Nanobody design against an HxlR-like helix-turn-helix protein

The target is an HxlR-like helix-turn-helix protein from Pseudomonadota, with the sequence: MLQGRWKLPILFRLYADTTLRTLELKRSLAGISQKMLTQHLRELQADGLIHRMELPGTVRGVAYALTEMGQGLVPVLTSAREFSIRFAAKHATVTRSARSEAGSRQHR

The starting binder, a nanobody numbered sequentially along its chain, is: QVQLVEYGGGSVQAGGYLRLSCVASGSISSIILTGWYRQAPGKERELVASISSRGRPLYADSVKGRFTISRDNAKNTVYLQMNSLKPEDTAVYYCAAAHRGESVEWYWGQGTQVTVSS

Folding the sequences together gives this model.
């Protein structure tokens, strides 16, 4: 399950950039601590949404990429987010109009 | 099954330039990262530059400003333009690609020698 403030931003970054090293992810996610990043990466890996890759050569660090499942999930999340934004905007307009009309009737 | 073939190695004098090409074939739609690695005699293989399938480059500090990695998706080719070459750049240069599947798999070319003489 996608819990935590940072899971979606991590997934979207990996979708946009294909692969990112841990330090690149941290720099791109303003305000995330190293501990939070590591925890979210572990959870996303356990969820089967990202691969952790050891880069070739000497021990030089780790990069992350979406799994096939993660690659498929991000467009679904993007579409759901787009729908929610449009739906909220339409309902906010209707609610503001209704509240304004109701408030006028309630004035004494 | 990804095949990688390197072109463009050779000998040049210090201050010269070379352009390496890495041509990919096979199951290339799932390649997520392609890079150039080098190994000098008695040294460990090290990253020189990499480029993601969306074109985002990364460079080793030792080559920044001198080397440029680029890709031509129409030709399934990744280039390494090496300018201002130094004797320290002498090495066998390998193309490598990470392939997304059930796990990440790495494929390597055979390597091409680059020799920079003073």
């Amino acid at each position: 399950m996608l819990q935590g403030r940072w899971k979606l931003p991590i997934l979207f970054r990996l979708y946009a950039d294909t692969t990112l090293r841990t330090l690149e992810l941290k720099r791109s996610l303003a305000g995330i601590s190293q501990k939070m990043l590591t925890q979210h990466l572990r959870e996303l890996q356990a969820d089967g949404l990202i691969h952790r890759m050891e880069l070739p050569g000497t021990v030089r660090g780790v990069a992350y990429a979406l799994t096939e499942m993660g690659q498929g999930l991000v467009p679904v999340l993007t579409s759901a987010r787009e729908f929610s934004i449009r739906f909220a905007a339409k309902h906010a307009t209707v609610t503001r109009s209704a509240r304004s009309e109701a408030g006028s009737r309630q004035h004494r | 099954q990804v095949q990688l073939v390197e072109y463009g190695g050779g000998s040049v004098q210090a201050g010269g330039y070379l352009r390496l090409s890495c041509v990919a074939s096979g199951s290339i739609s799932s390649i997520i990262l392609t890079g150039w690695y080098r190994q000098a005699p008695g040294k460990e293989r090290e990253l020189v530059a990499s480029i993601s399938s969306r074109g985002r480059p990364l460079y080793a500090d030792s080559v920044k400003g001198r080397f440029t990695i680029s890709r031509d998706n129409a030709k399934n080719t990744v280039y390494l333009q090496m300018n201002s070459l130094k004797p320290e750049d002498t090495a066998v240069y390998y193309c490598a690609a990470a392939h997304r599947g059930e796990s990440v798999e790495w494929y390597w070319g055979q390597g091409t020698q680059v020799t920079v003489s003073s």

All structures and outcomes described here are computed predictions, and none has been measured in an experiment.

The first trial makes the swap R100K in CDR3, where the arginine hydrogen-bonds to target Q71 and to the backbone of target L66. Predicted affinity after R100K is greatly reduced relative to the reference, meaning the best design so far, here the starting sequence. The variant cannot be placed reliably on the target. Lysine keeps the positive charge, so the site probably depends on the reach and multiple hydrogen-bond donors of arginine's guanidinium group.

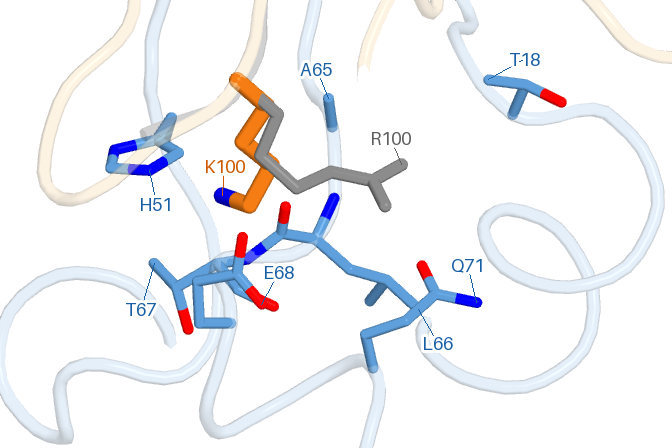
R100K overlaid on the reference pose near target L66 and Q71, with the old side chain gray, the new one orange and target residues blue. Throughout, dashed lines are the polar contacts of just the one model drawn; some don't hold up in repeat predictions, and the text doesn't count them.

The second trial makes I28T in CDR1, at an isoleucine with no persistent target contact. The predicted outcome is a gain of affinity, and the variant becomes the reference. The threonine has no persistent contact either, but binder R56 gains a salt bridge with target D17 while approaching the like-charged target R13. The effect may be indirect, through the way the loops settle; the contacts at position 28 do not explain it.

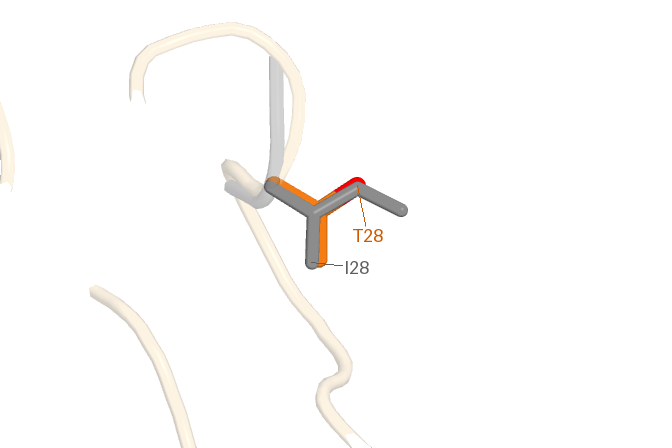
I28T, with no target residue close enough to be drawn.

The third trial, L33W, replaces a CDR1 leucine that only grazes target T19 and L55. With this swap, the binder is predicted to hold the target less tightly. The tryptophan rests against target T19, but the pose shifts and binder I32 loses its own packing there. The large indole seems to gain its contact by displacing a neighbour.

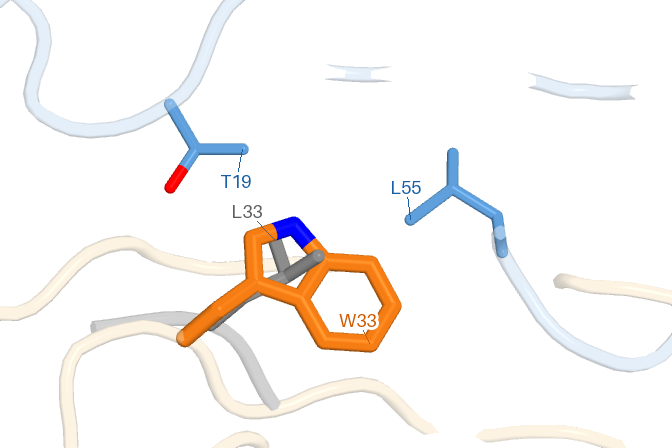
L33W beside target T19 and L55.

The fourth trial combines S53N, R54Q and L58G in CDR2 with W106M in CDR3. In the reference, S53 hydrogen-bonds to target T18, and R54 bonds to the backbone of target Y15 and A16 while resting on A16. Binder L58 lies against target R21, and W106 against target L55 and P56. The modelled variant is probably far looser than the reference. No dependable binding arrangement emerges, and with polar and nonpolar contacts altered together, the loss cannot be assigned to one swap.

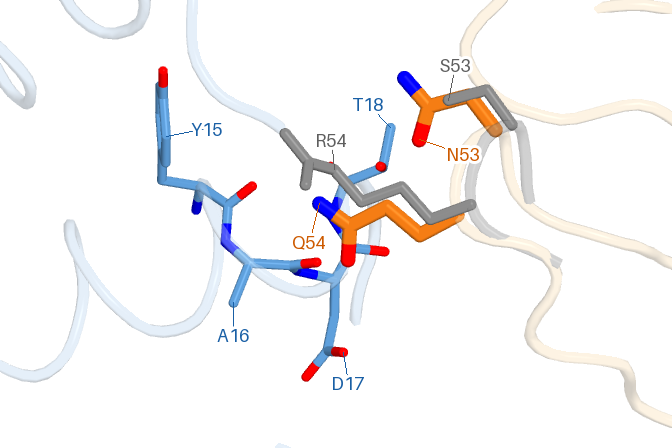
R54Q and S53N overlaid on the reference pose near target Y15, A16, D17 and T18.

The fifth trial makes R54M alone, replacing the arginine that bonds to the backbone of target Y15 and A16. Under this variant, interaction with the target is expected to be strongly disfavoured. The binder finds no well-defined position. Methionine is long and flexible but has neither charge nor side-chain donors, which suggests that packing alone is insufficient at this end of the target helix.

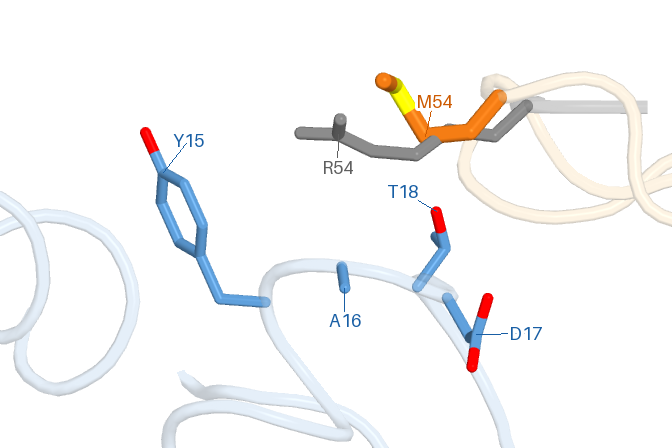
R54M beside target Y15, A16, D17 and T18.

The sixth trial joins S52T and R56L in CDR2 with G101Y and W106R in CDR3. Binder S52 lightly touches target D17, T18 and T19, while R56 forms a salt bridge with that aspartate. Binder G101 skims target H51 and E68, and W106 leans on target L55 and P56. Predicted affinity after these swaps is sharply reduced. The complex is too uncertain to show new contacts. A lost salt bridge, crowding by tyrosine and lost aromatic packing are all possible causes.

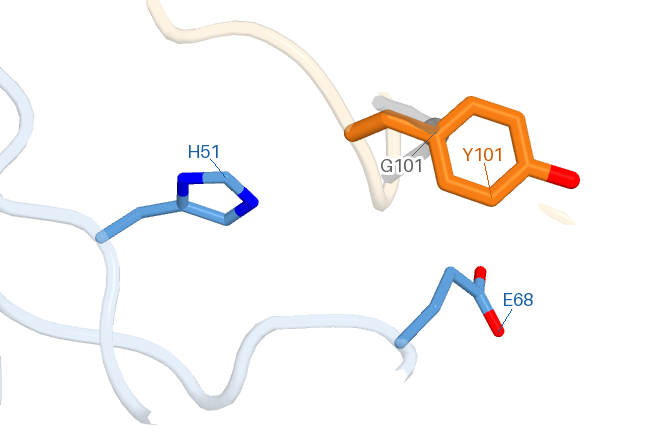
G101Y overlaid on the reference pose near target H51 and E68.

The seventh trial repeats R100K, now in the design carrying I28T, where the arginine lies against target T67 and hydrogen-bonds to target Q71. The predicted outcome is a large loss of affinity. Again the variant has no reliable placement, strengthening the inference that charge alone does not satisfy this position.

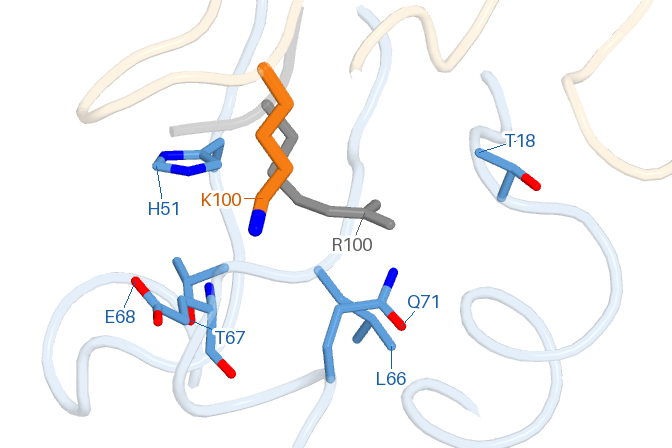
R100K beside target L66, T67, E68 and Q71.

The eighth trial makes L58H in CDR2, where the leucine rests against target R21. With L58H, the modelled binder appears to bind more tightly, and the swap joins I28T in the reference. Histidine preserves the packing and adds a hydrogen bond to target R21. Its ring offers both a flat surface and a nitrogen able to accept a bond, which probably suits an arginine better than pure hydrocarbon does.

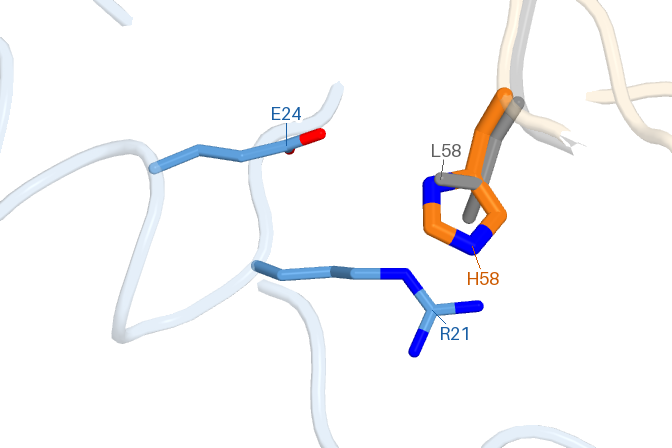
L58H beside target R21 and E24.

The ninth trial combines R54Q and R56H in CDR2 with A98L and S103T in CDR3. Binder R54 bonds to the backbone of target Y15, and R56 contacts target D17 and L20, forming a salt bridge with the former. Binder A98 and S103 only brush target M53 and H51, respectively. By prediction, the variant is probably much looser than the reference. It has no trustworthy pose. Removing both arginines near an acidic residue is a plausible cause, although the CDR3 swaps may contribute.

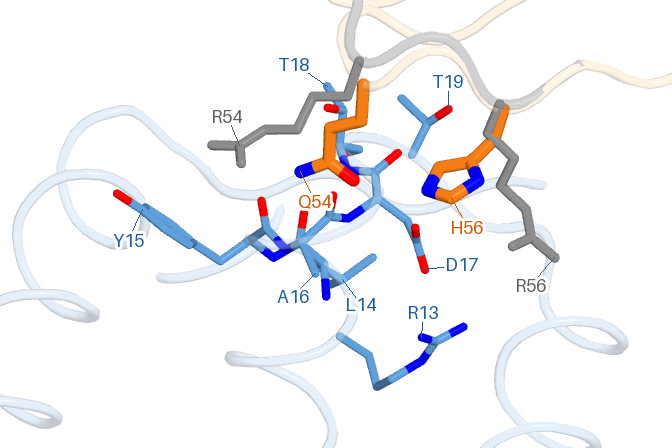
R56H and R54Q overlaid on the reference pose near target R13, Y15 and D17.

The tenth trial makes R56N, H58L, S103T and W106F. In the binder's CDR2, R56 pairs with target D17 and H58 bonds to target R21. In CDR3, S103 grazes target H51 and W106 covers target L55 and P56. Under this variant, interaction is expected to be heavily disfavoured. No clear docking position is found. The swaps remove a charge, undo the helpful L58H and shrink an aromatic surface, and their effects cannot be separated.

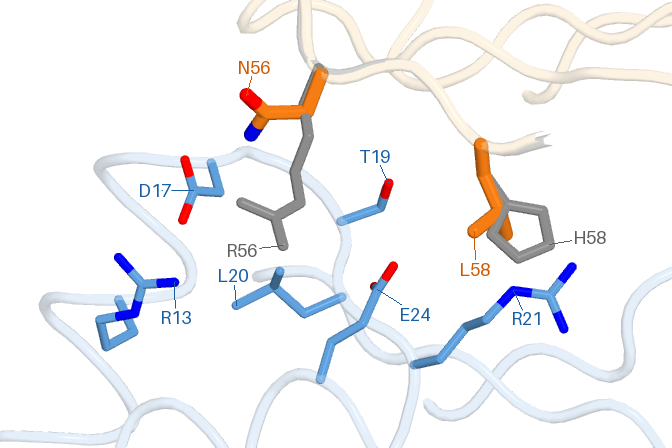
R56N and H58L overlaid on the reference pose near target D17, R21 and E24.

The eleventh trial spans all three binder loops with I32F, S53A, S103L and V104T. Binder I32 sits against target T18 and T19, and S53 hydrogen-bonds to target T18. Binder S103 lies at the edge of target H51, while V104 presses on target H51 and M53. Computed affinity after these swaps is greatly reduced. The binder's placement becomes uncertain. Added bulk, the missing hydroxyl at position 53 or new polarity at position 104 could each be responsible.

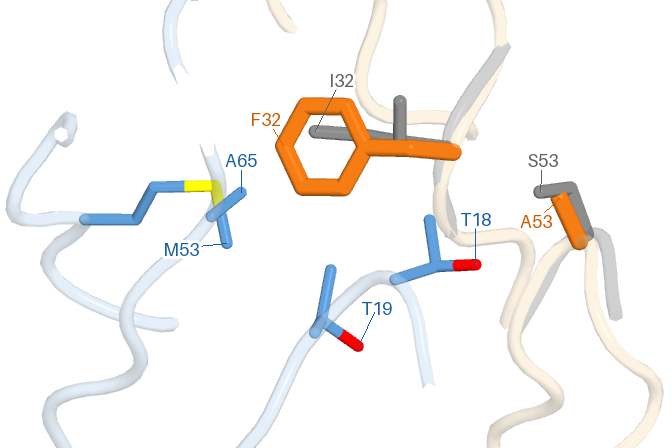
I32F and S53A overlaid on the reference pose near target T18, T19, M53 and A65.

The twelfth trial, I32G, changes only the CDR1 isoleucine that meets target T18 and T19. The predicted outcome is a large loss of affinity. No convincing complex forms in the prediction. Glycine removes the packing surface and makes the backbone more flexible, so this side chain probably helps seat CDR1 on the target loop.

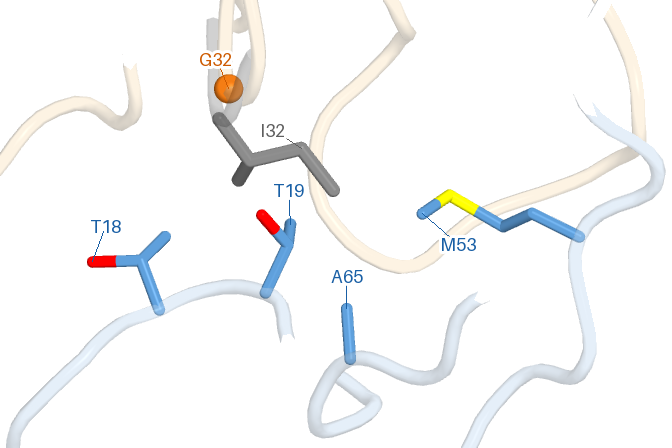
I32G overlaid on the reference pose near target T18, T19, M53 and A65.

The thirteenth trial makes V104G in CDR3, where the valine contacts target H51 and M53. With V104G, the binder is predicted to bind far less tightly. Its position on the target is unresolved. The valine likely supplies a compact hydrophobic contact with the target strand, and its branched side chain may also restrain CDR3.

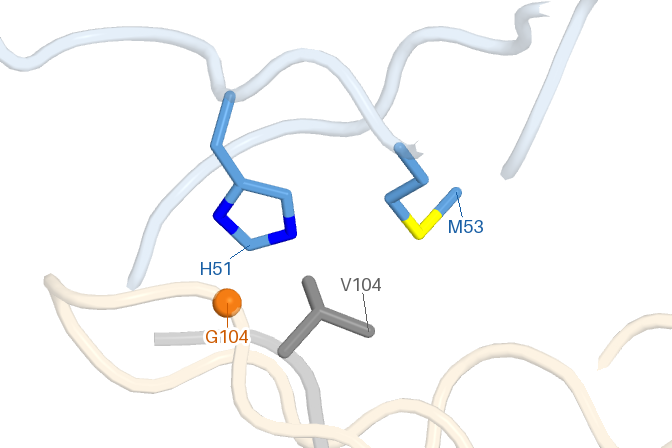
V104G beside target H51 and M53.

The fourteenth trial makes S52I in CDR2, at a serine that in the current reference hydrogen-bonds to the backbone of target D17. The modelled variant is probably far looser than the reference. Isoleucine packs against target D17 and T19 in place of that bond. Binder I32 exchanges its packing on target T19 for a backbone hydrogen bond, and binder R54 loses its bond to target Y15. A bulky nonpolar group here appears to disturb the surrounding contacts more than its own packing repays.

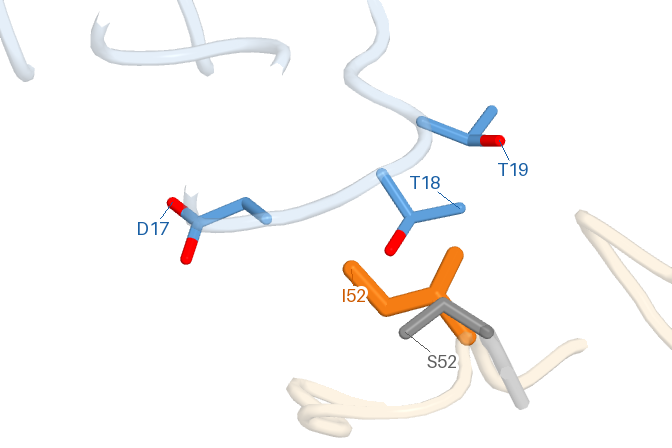
S52I beside target D17, T18 and T19.

The fifteenth trial combines I32L and L33E in CDR1 with S52T and P57A in CDR2. Binder I32 rests on target T18 and T19, L33 skims target T19 and L55, S52 bonds to the target backbone at D17, and P57 has no lasting contact. Under this variant, interaction is expected to be favoured, and all four swaps enter the reference.

The new L32 keeps the old packing and also reaches target A65. Binder E33 hydrogen-bonds to target T19 and forms a salt bridge with target R21, while binder H58 gains packing and a hydrogen bond with target E24. Binder T52 makes only glancing contact, and A57 still has no steady partner. The new charge pair is an attractive explanation, but no variant isolates it. Since the hydrogen bond at position 52 is lost here too, the S52I result may owe more to bulk than to that bond.

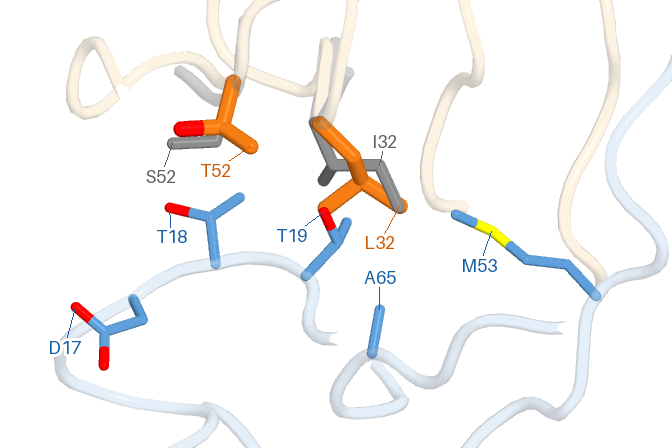
I32L and S52T beside target D17, T18, T19, M53 and A65.

The sixteenth trial makes S50N in CDR2, where the serine just reaches target R21. Predicted affinity after S50N is essentially unchanged, and the reference is retained. Asparagine makes the same marginal contact, suggesting that either small polar residue fits without contributing much.

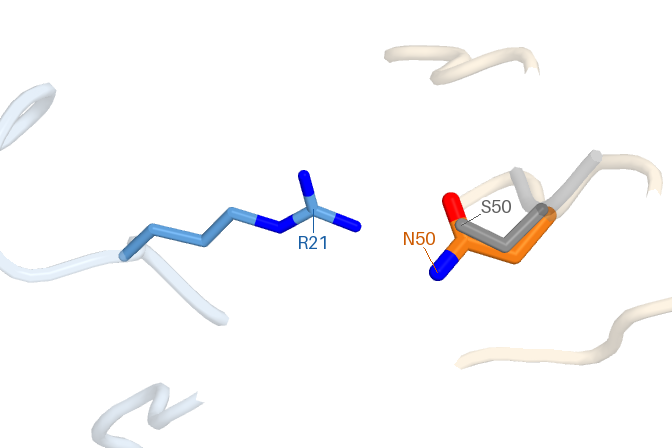
S50N beside target R21.

The seventeenth trial makes R54Q, R56K, R100G and S103F. Binder R54 now rests on target D17, and R56 forms salt bridges with target D17 and E24 and bonds to the target backbone at D17 and T19. Binder R100 engages target L66, E68 and Q71, while S103 brushes target H51. The predicted outcome is a large loss of affinity. K56 retains only the bridge to target E24, G100 has no stable contact, and Q54 and F103 touch the target only lightly. The loss of the arginine contacts is the likely cause, although the share of each swap is unknown.

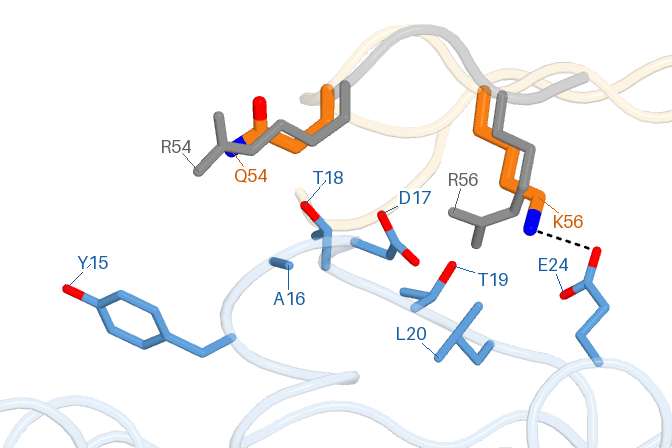
R56K and R54Q beside target A16, D17, T18, T19 and E24.

The eighteenth trial makes L32M in CDR1, where the leucine lies against target T18, T19 and A65. With L32M, the modelled binder appears to bind about as tightly, and the reference keeps its leucine. Methionine reaches the same residues, so the site seems to accept either nonpolar chain of this size.

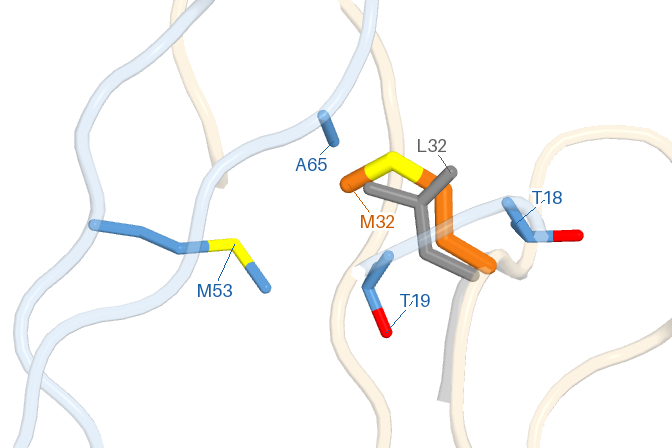
L32M beside target T18, T19, M53 and A65.

The best design overall comes from the fifteenth trial and carries I28T, I32L, L33E, S52T, P57A and L58H. It is predicted to bind far better than the starting nanobody, with moderate confidence in the modelled interface. Its sequence is: QVQLVEYGGGSVQAGGYLRLSCVASGSTSSILETGWYRQAPGKERELVASITSRGRAHYADSVKGRFTISRDNAKNTVYLQMNSLKPEDTAVYYCAAAHRGESVEWYWGQGTQVTVSS

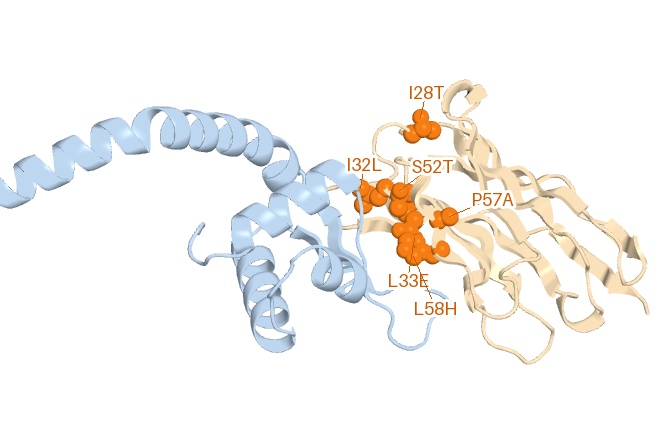
The whole final complex, with the target pale blue, the binder pale orange and the side chains that differ from the start as orange spheres.

The predictions favour a binder that meets the target stretch from Y15 to E24 with complementary charges and hydrogen bonds. Binder R54 and R56 face target D17, with R56 also reaching target E24. Binder S53 bonds to target T18, and H58 lies against target R21 and E24. An acid at binder position 33 pairs with target R21. Single swaps support arginine at 54 and histidine at 58, whereas the case for E33, S53 and R56 rests on contacts and combined swaps. At binder position 100, facing target L66, E68 and Q71, arginine is strongly preferred even to lysine. Threonine is favoured over isoleucine at position 28, without a direct contact to explain it.

Around these polar contacts, the predictions favour well-fitted nonpolar side chains: leucine or methionine at binder position 32, and valine at 104 against target H51 and M53. The binder's aromatic Y37, W106 and W108 gather on target P56, although none is tested alone. The changes to avoid, on these predictions, are replacing the interface arginines, reducing positions 32 or 104 to glycine, and introducing bulky hydrophobic groups such as tryptophan at 33 or isoleucine at 52.